A glycine in a short target loop sits at the heart of this site, where the starting nanobody hydrogen-bonds to its exposed backbone. The target is a Tyr recombinase domain-containing protein from Bacteroidota, possibly a single domain of it. Every verdict on binding here comes from a predicted score, and the structures too are computed rather than measured.

Target sequence: MTLYTKNGQRKYLNQIERLSFLAEAKNQPIEVKLFCELLFYTGARIAEIHNLTFQNVDLGNGTVIIESLKKRRRGVYREIPIPDFLLEDIDFFAQKMQLKPRQPLWSFSLRTASRIIKKVMTLAQIHGIRCSAKSLRHGFAVHAVTIAPLTMVKKWLGHSKLETTEIYLNIVGEEEREIMRRVW

Starting nanobody (VHH): EVQLLESGGGEVQPGGSLRLSCAASGFTISYYKMNWYRQAPGKQREWVSIIFNSGSTRYAESVKGRFTISRDNAKNTLYLQMSSLRAEDTAVYYCARRHPNYPTLPREERQYWGQGTLVTVKP

Predicted structure:
């Protein structure tokens, strides 16, 4: 896995781009807003968020329980904390829509979800190779490694090997300087 | 030191009511999300209800409309008013405060737990 194209272009959203995406997501109708916010705050794959049902929202622990879908087998889960405001908004949405525990959270298909994400990114002025849910996940990981233990980031991203997560430590410049400021 | 001390459990007939209390010490209850959980014999501990800092409340589907979570900030105490009790409500009830988002902790350690109080609904 590489974070740059052959031409040296970033495959990940930087923090400005991430925050622009989040700001545009908050302007969307509630269902789209919640879908985008879950992607932003969890770093999960678009198919993983699309797969969520109401029972995967753990109000007591303040988390979402995500099935890791890139694995060669099903039934592998990870639990990711989300902000309380998002937890409350998802619960309110699910109650208003009268969702049952095993019912999917979303009314749209995965194909439509991909289209929605590209539209929101375009409105946030994110174009080209970074205009996809994958760049948002990469951006989450780049940000997360500056503030959380690598083993936690590995868990959140659903990586089986730490080496996969270590790629995000190869980012230099302002991110590395931010980490060193905490040491100083 | 965070401490949670449940009380108010006992035996009750079907359709009856009980009020559980949870005295909190070592922290100010209104600053934290507070939960009730329960565990029936031989079963996993299950979430029952939460009250958020804002005062908003949420309930498990199995207890909606029958149970009410509340708090008294002056007494630093959490409550669970239970009504229309059924045999399936028989369990040890636990008060819990959410641990500050340490997702590396095992699930059972993500809350600070009280010792529990037994509620028995007679058949």
């Amino acid at each position: 896995m590489t974070l740059y194209t052959k031409n040296g272009q970033r495959k990940y959203l930087n923090q400005i781009e991430r925050l622009s995406f989040l700001a545009e997501a908050k302007n969307q109708p509630i269902e789209v807003k919640l879908f985008c916010e879950l992607l932003f705050y969890t770093g999960a794959r678009i198919a993983e968020i699309h797969n969520l049902t109401f029972q995967n929202v753990d109000l007591g622990n303040g988390t979402v329980i995500i099935e890791s879908l890139k694995k060669r087998r099903r039934g592998v889960y990870r639990e990711i904390p989300i902000p309380d405001f998002l937890l409350e908004d998802i619960d309110f949405f699910a109650q208003k829509m009268q969702l049952k525990p095993r019912q999917p959270l979303w009314s749209f298909s995965l194909r439509t979800a991909s289209r929605i994400i590209k539209k929101v990114m375009t409105l946030a002025q994110i174009h080209g190779i970074r205009c996809s849910a994958k760049s948002l996940r990469h951006g989450f990981a780049v940000h997360a490694v500056t503030i959380a233990p690598l083993t936690m980031v590995k868990k959140w991203l659903g990586h089986s090997k730490l080496e996969t997560t270590e790629i995000y430590l190869n980012i230099v410049g302002e991110e590395e300087r931010e980490i060193m400021r905490r040491v100083w | 030191e965070v401490q949670l001390l449940e009380s108010g459990g006992g035996e009750v007939q079907p359709g009856g009511s009980l009020r559980l209390s949870c005295a909190a010490s070592g922290f100010t209850i209104s600053y934290y999300k507070m939960n009730w959980y329960r565990q029936a014999p031989g079963k996993q501990r299950e979430w029952v209800s939460i009250i958020f800092n804002s005062g908003s409340t949420r309930y498990a589907e199995s207890v909606k409309g029958r149970f009410t979570i509340s708090r008294d900030n002056a007494k630093n105490t959490l409550y669970l008013q239970m009504s229309s009790l059924r045999a399936e409500d028989t369990a040890v009830y636990y008060c819990a405060r959410r641990h500050p988002n340490y997702p590396t902790l095992p699930r059972e350690e993500r809350q600070y737990w009280g010792q529990g109080t037994l509620v028995t609904v007679k058949p």

Numbering is sequential along each chain and follows no antibody scheme. All mutations are in the nanobody, and each mutant is compared with the parent sequence, the best design up to that point.

## Thr104Gln/Arg110Ile

Thr104Gln/Arg110Ile, in CDR3, is predicted to be harmful. In the parent sequence, Thr104 rests against target Met152, while Arg110 forms a salt bridge with target Glu79 near the like-charged Lys155. Isoleucine removes attraction and repulsion together, perhaps a net loss, but the mutant cannot be placed reliably enough to read its contacts.

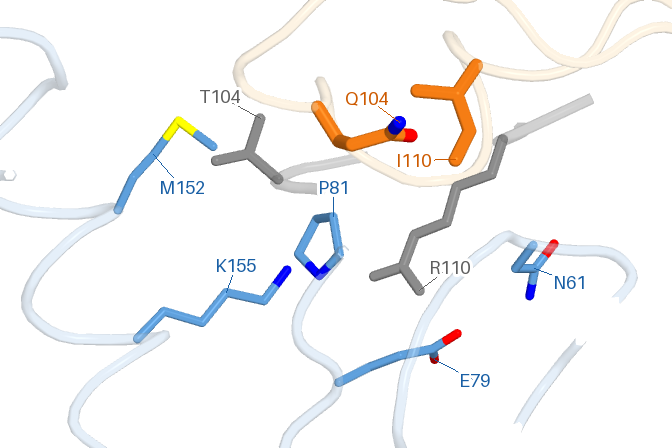
Arg110Ile and Thr104Gln near target Glu79, Met152 and Lys155, with old side chains gray, new ones orange and target residues blue. In every panel, a dashed line is a polar contact in that particular model; the description keeps to bonds found in a majority of the models.

## Pro103Phe/Arg107Thr/Arg110Val

Pro103Phe/Arg107Thr/Arg110Val ranks lower, with no dependable binding mode. A bulky ring replaces the proline lying against target Met152, and CDR3 loses the arginines that pair with target Asp58 and Glu79. Leaving those acids without partners is a plausible cost.

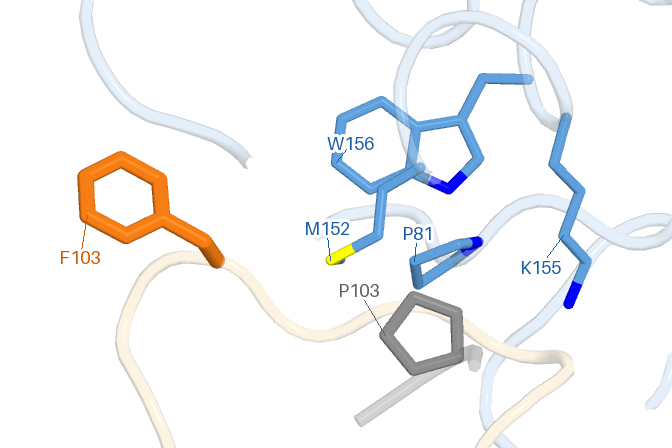
Pro103Phe overlaid on the parent's pose, near target Pro81, Met152 and Trp156.

## Phe52Gln/Arg98Leu/Arg107Lys/Arg110Tyr

The Phe52Gln/Arg98Leu/Arg107Lys/Arg110Tyr mutant is less likely to bind, by the model. It gives up the CDR2 ring covering target Leu87 and Glu88, the links from Arg98 to target Gly60 and Asp84, and the charge of Arg110. Lys107 stays positive but has a shorter reach. Its placement is uncertain, and no single mutation can be blamed.

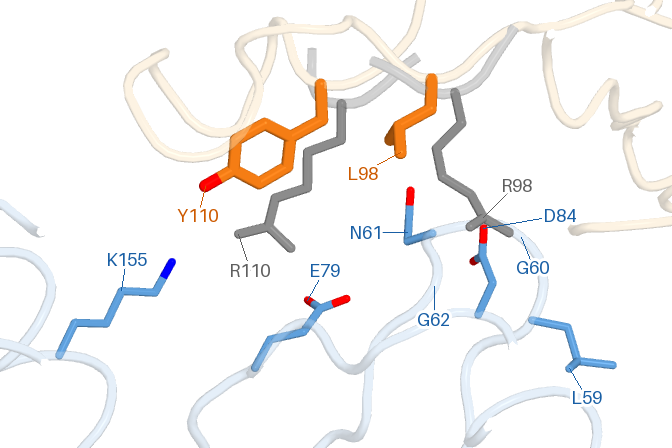
Arg98Leu and Arg110Tyr overlaid on the parent's pose, near target Gly60, Glu79 and Asp84.

## Lys33Arg/Asn35Ser/Thr104Leu/Leu105Ser

Lys33Arg/Asn35Ser/Thr104Leu/Leu105Ser is predicted to destabilize the complex. In CDR1 of the parent, Lys33 pairs with target Asp84 and Asn35 hydrogen-bonds to the backbone of target Gly60. Thr104 meets target Met152, while Leu105 has no consistent partner. Serine at 35 may be too short to reach the glycine, though no trustworthy structure confirms this.

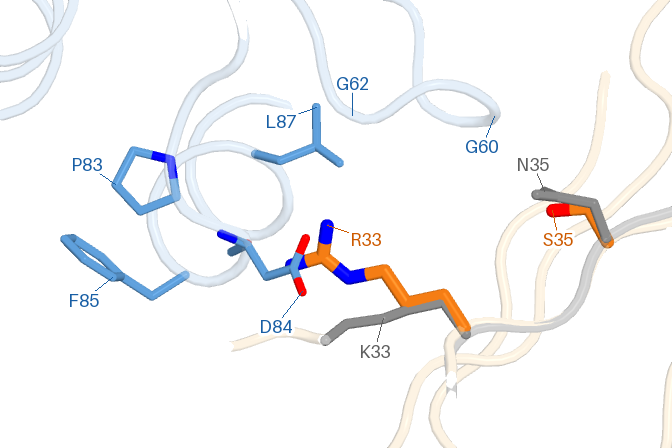
Lys33Arg and Asn35Ser overlaid on the parent's pose, near target Gly60 and Asp84.

## Ile50Thr/Phe52Leu/Ser56Asn/Gln111Asn

By the score, Ile50Thr/Phe52Leu/Ser56Asn/Gln111Asn is inferior. Ile50 and Ser56 only graze target Leu59 and Glu88, respectively, whereas Gln111 in CDR3 hydrogen-bonds to target Gly60 and Asn61. The new contacts are unresolved, but a shorter amide at 111 and less hydrophobic surface in CDR2 could both contribute.

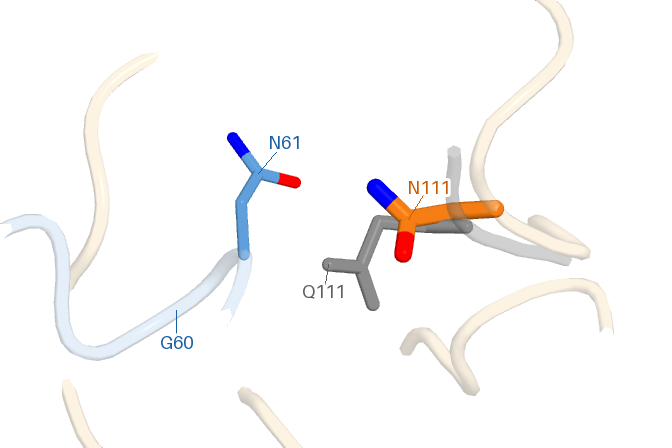
Gln111Asn overlaid on the parent's pose, near target Gly60 and Asn61.

## Phe52Lys/Arg58His

The CDR2 pair Phe52Lys/Arg58His ranks below the parent sequence. Nanobody Arg58 lies along target Leu59 and pairs with target Asp91, and Phe52 leans on target Leu87. A flexible, charged lysine is probably a poor substitute for that ring, but without a settled pose histidine's share is unclear.

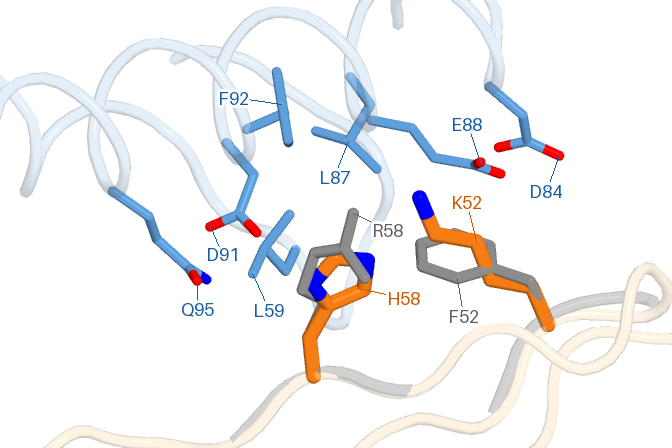
Arg58His and Phe52Lys overlaid on the parent's pose, near target Leu59, Leu87, Glu88 and Asp91.

## Asn101Ser/Arg107Glu

Asn101Ser/Arg107Glu makes binding less likely, by the model. Asn101 has no lasting contact, while Arg107 bridges target Asp58 and Glu79. Repulsion between the new glutamate and those acids is the natural inference, although the mutant's geometry is uncertain.

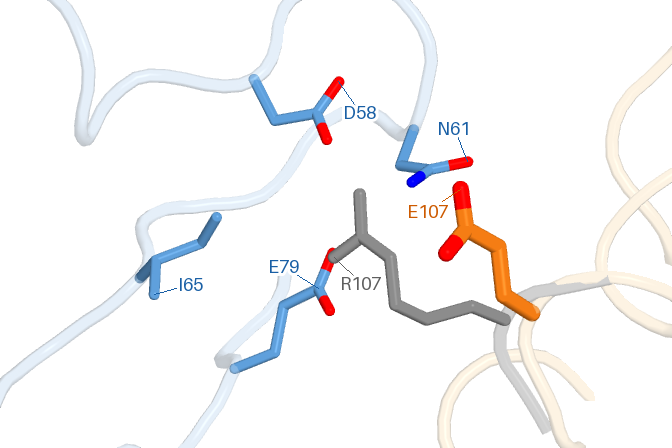
Arg107Glu near target Asp58 and Glu79.

## Phe52Arg/Asn101Tyr

The predicted effect of Phe52Arg/Asn101Tyr is harmful, and no clear bound arrangement emerges. Of the replaced residues only Phe52 steadily engages the target, at Leu87 and Glu88. This suggests that a positive charge cannot stand in for the ring even beside an acid, though the added tyrosine may also matter.

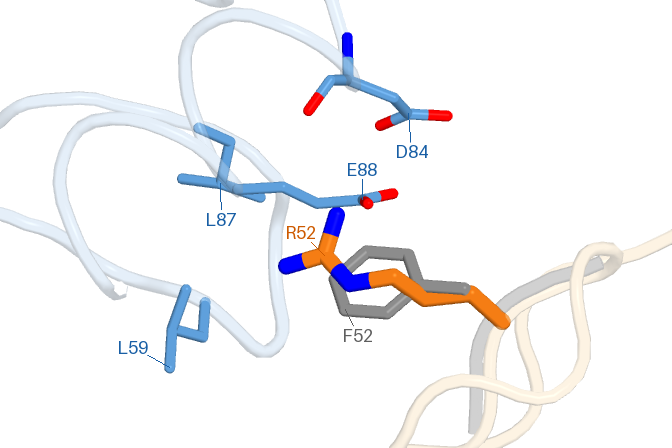
Phe52Arg overlaid on the parent's pose, near target Asp84, Leu87 and Glu88.

## Phe52His/Arg58Asn/Arg98Leu/Gln111Phe

Together, Phe52His/Arg58Asn/Arg98Leu/Gln111Phe are predicted to destabilize the complex. The CDR2 mutations alter the surface facing target Leu87, Glu88 and Asp91. In CDR3, nonpolar side chains replace hydrogen-bond donors to the backbone of target Gly60. With no reliable pose, these effects cannot be separated.

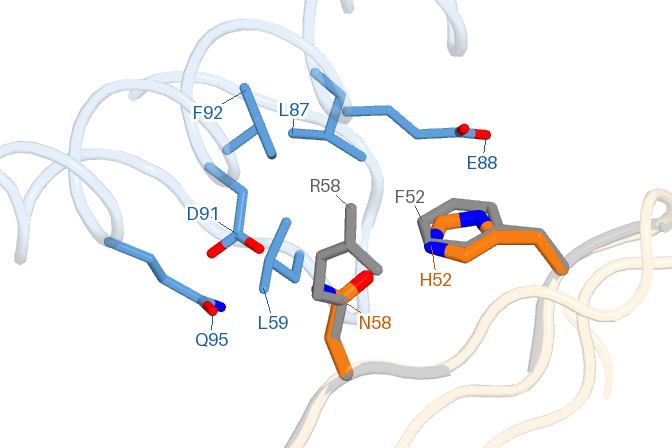
Arg58Asn and Phe52His overlaid on the parent's pose, near target Leu59, Leu87 and Asp91.

## Asn35Asp/Phe52Pro/Pro103Gln/Arg107Tyr

Asn35Asp/Phe52Pro/Pro103Gln/Arg107Tyr is inferior by the score, and its position on the target is ill defined. Aspartate cannot donate asparagine's hydrogen bond to target Gly60, and tyrosine cannot form salt bridges with target Asp58 and Glu79. Removing the ring at 52 and the proline beside target Met152 may add to the cost.

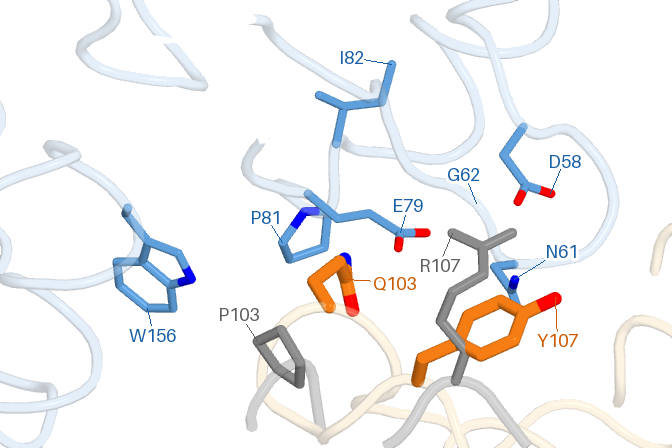
Pro103Gln and Arg107Tyr overlaid on the parent's pose, near target Asp58, Glu79 and Pro81.

## Ser56Pro/Arg58Lys/Arg107Gly

Ser56Pro/Arg58Lys/Arg107Gly ranks lower, so the starting nanobody remains the parent sequence. Lysine could in principle still pair with target Asp91, but glycine offers nothing to target Asp58 and Glu79, and proline may distort CDR2 near target Glu88. These are inferences, since the model finds no convincing placement.

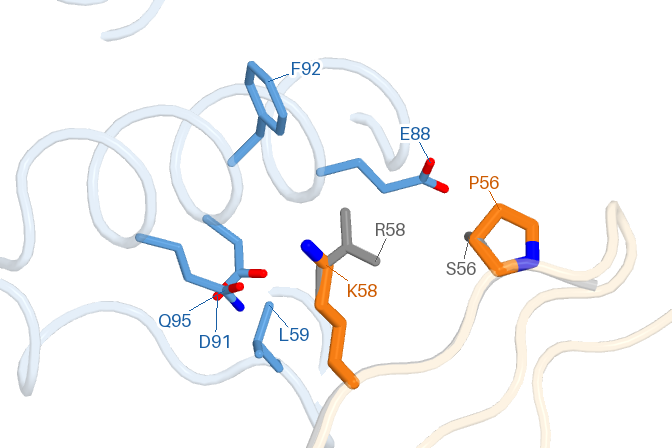
Arg58Lys and Ser56Pro overlaid on the parent's pose, near target Leu59, Glu88 and Asp91.

## Tyr31Asp/Tyr102Gln

Tyr31Asp/Tyr102Gln is predicted to be helpful and becomes the parent sequence. Neither tyrosine holds a steady contact, nor does the new Asp31 in CDR1. Gln102 in CDR3, however, settles against target Asn61 and hydrogen-bonds to its backbone, while nanobody Arg58 slips off target Leu59. The added grip on the loop may explain the gain, but neither mutation is tested alone.

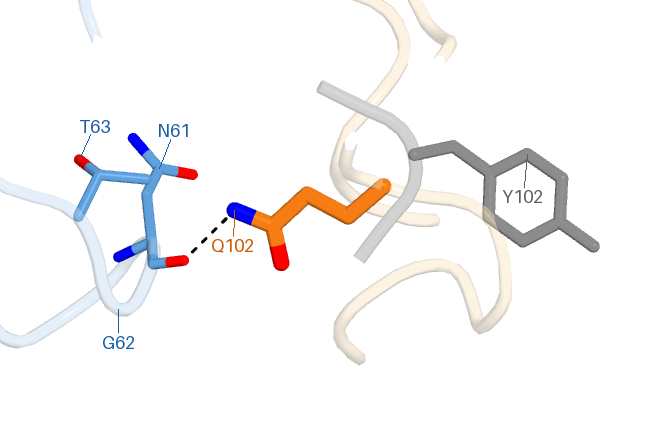
Tyr102Gln near target Asn61, Gly62 and Thr63.

## Arg58Asn/Arg98Ser/Thr104Leu

Arg58Asn/Arg98Ser/Thr104Leu ranks far higher and is carried forward as the parent sequence. The compact Asn58 trades a salt bridge with target Asp91 for a hydrogen bond, nestling among target Leu59, Asp91 and Gln95. Leu104 meets target Pro149, where threonine only brushed target Met152. Ser98 gives up arginine's hold on target Leu59, Gly60, Asn61 and Asp84.

Elsewhere, nanobody Lys33 and Phe52 gain packing against target Leu87, and Ile50 against target Leu59. Nanobody Trp47 and Gln102 lose packing against target Gly60 and Asn61, respectively, and Lys64 loses a hydrogen bond to target Gln95. A closer CDR2 fit may outweigh the losses. Arg58Asn and Thr104Leu each appear earlier in lower-ranked mutants, so a combination's outcome need not apply to its parts.

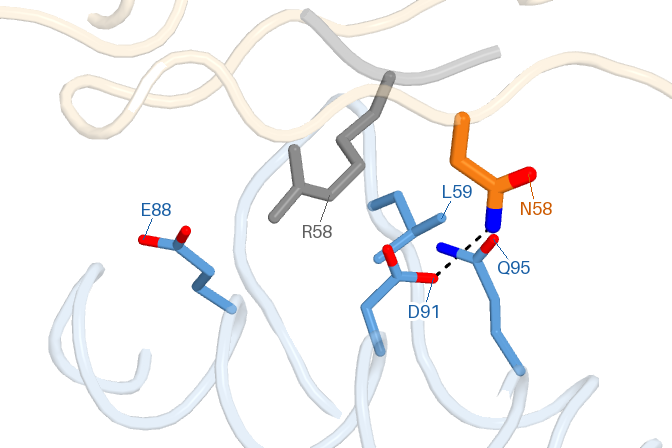
Arg58Asn near target Leu59, Asp91 and Gln95.

## Lys33Ala/Asn53Ser/Ser98Arg/Leu104Thr

Lys33Ala/Asn53Ser/Ser98Arg/Leu104Thr is superior by the score and takes over as the parent sequence. The restored Arg98 hydrogen-bonds to the backbone of target Leu59, Gly60 and Asn61, lies against Asn61 and Gly62, and pairs with Asp84. Ala33 loses lysine's salt bridge to that same aspartate and its packing against target Leu87. Thr104 leaves target Pro149 for a glancing touch on Met152, and position 53 has no regular partner before or after. Arginine's network plausibly more than repays what is lost.

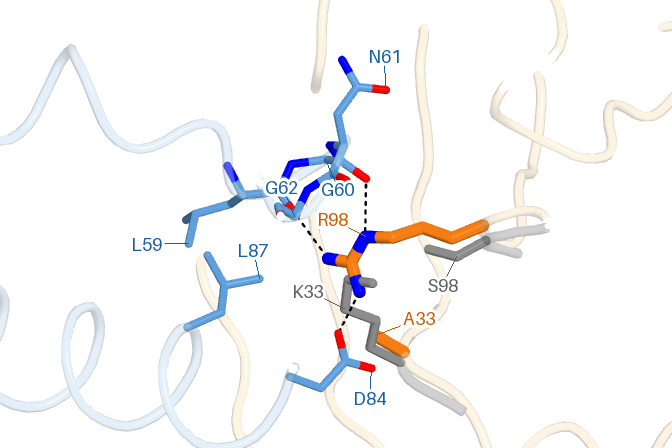
Ser98Arg and Lys33Ala near the target's Leu59 to Gly62 loop, Asp84 and Leu87.

## Phe52Leu/Pro103Val

With Phe52Leu/Pro103Val the nanobody is less likely to bind, by the model, and the parent sequence stands. Phe52 spans target Leu87, Glu88 and Asp91, whereas leucine reaches only Glu88, and nanobody Asn58 also loses its packing against target Asp91. Valine keeps proline's contact with target Pro81, so the thinner CDR2 packing is the likelier cause.

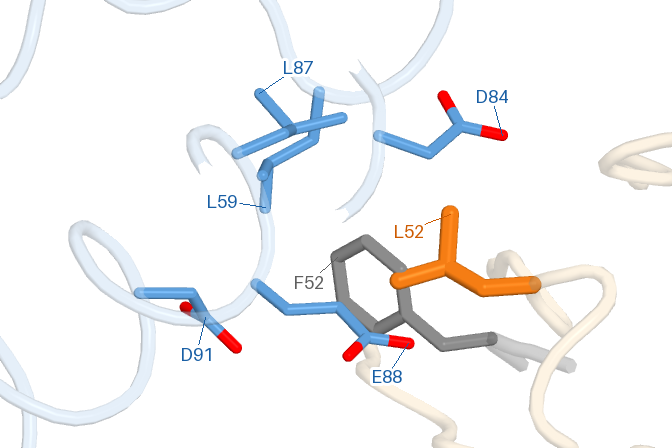
Phe52Leu near target Leu87, Glu88 and Asp91.

## What the target wants

The best design overall is the Lys33Ala/Asn53Ser/Ser98Arg/Leu104Thr mutant: EVQLLESGGGEVQPGGSLRLSCAASGFTISDYAMNWYRQAPGKQREWVSIIFSSGSTNYAESVKGRFTISRDNAKNTLYLQMSSLRAEDTAVYYCARRHPNQPTLPREERQYWGQGTLVTVKP

It differs from the start by Tyr31Asp/Lys33Ala/Asn53Ser/Arg58Asn/Tyr102Gln, ranks far above it, and has a confidently predicted interface.

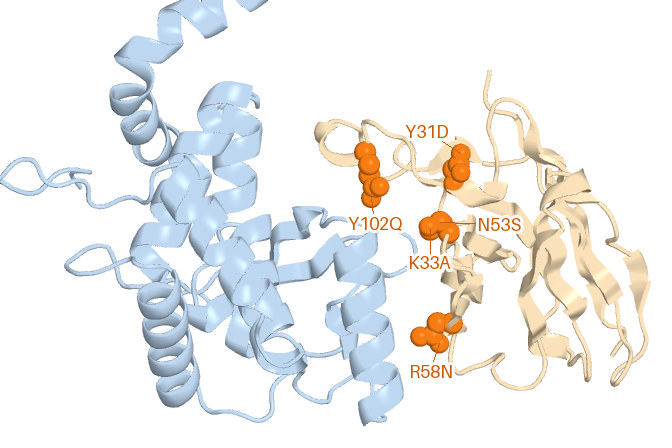
The final complex, with the target pale blue, the nanobody pale orange and side chains that differ from the start as orange spheres.

The predictions favor a binder that surrounds the target's Gly60 loop with hydrogen-bonding side chains: nanobody Asn35, Arg98, Gln102 and Gln111. They also favor positive charge facing the target's acids, with nanobody Arg98 at Asp84, Arg107 at Asp58 and Glu79, and Arg110 at Glu79. Nanobody Trp47 and Ile50 give target Leu59 hydrophobic cover. Along the neighboring target helix, the preferred design places a phenyl ring at 52 and a compact amide at 58, while its Ser54 and the backbone of Thr57 hydrogen-bond to target Glu88 and Gln95, respectively.

Every mutant that replaces nanobody Asn35, Phe52, Pro103, Arg107, Arg110 or Gln111 ranks lower, though always alongside other mutations. On that evidence, the predictions argue against shrinking or charging position 52, neutralizing or reversing the charges at 107 and 110, and removing the hydrogen-bond donors at 35 and 111. The starting salt bridges from Lys33 and Arg58 appear dispensable.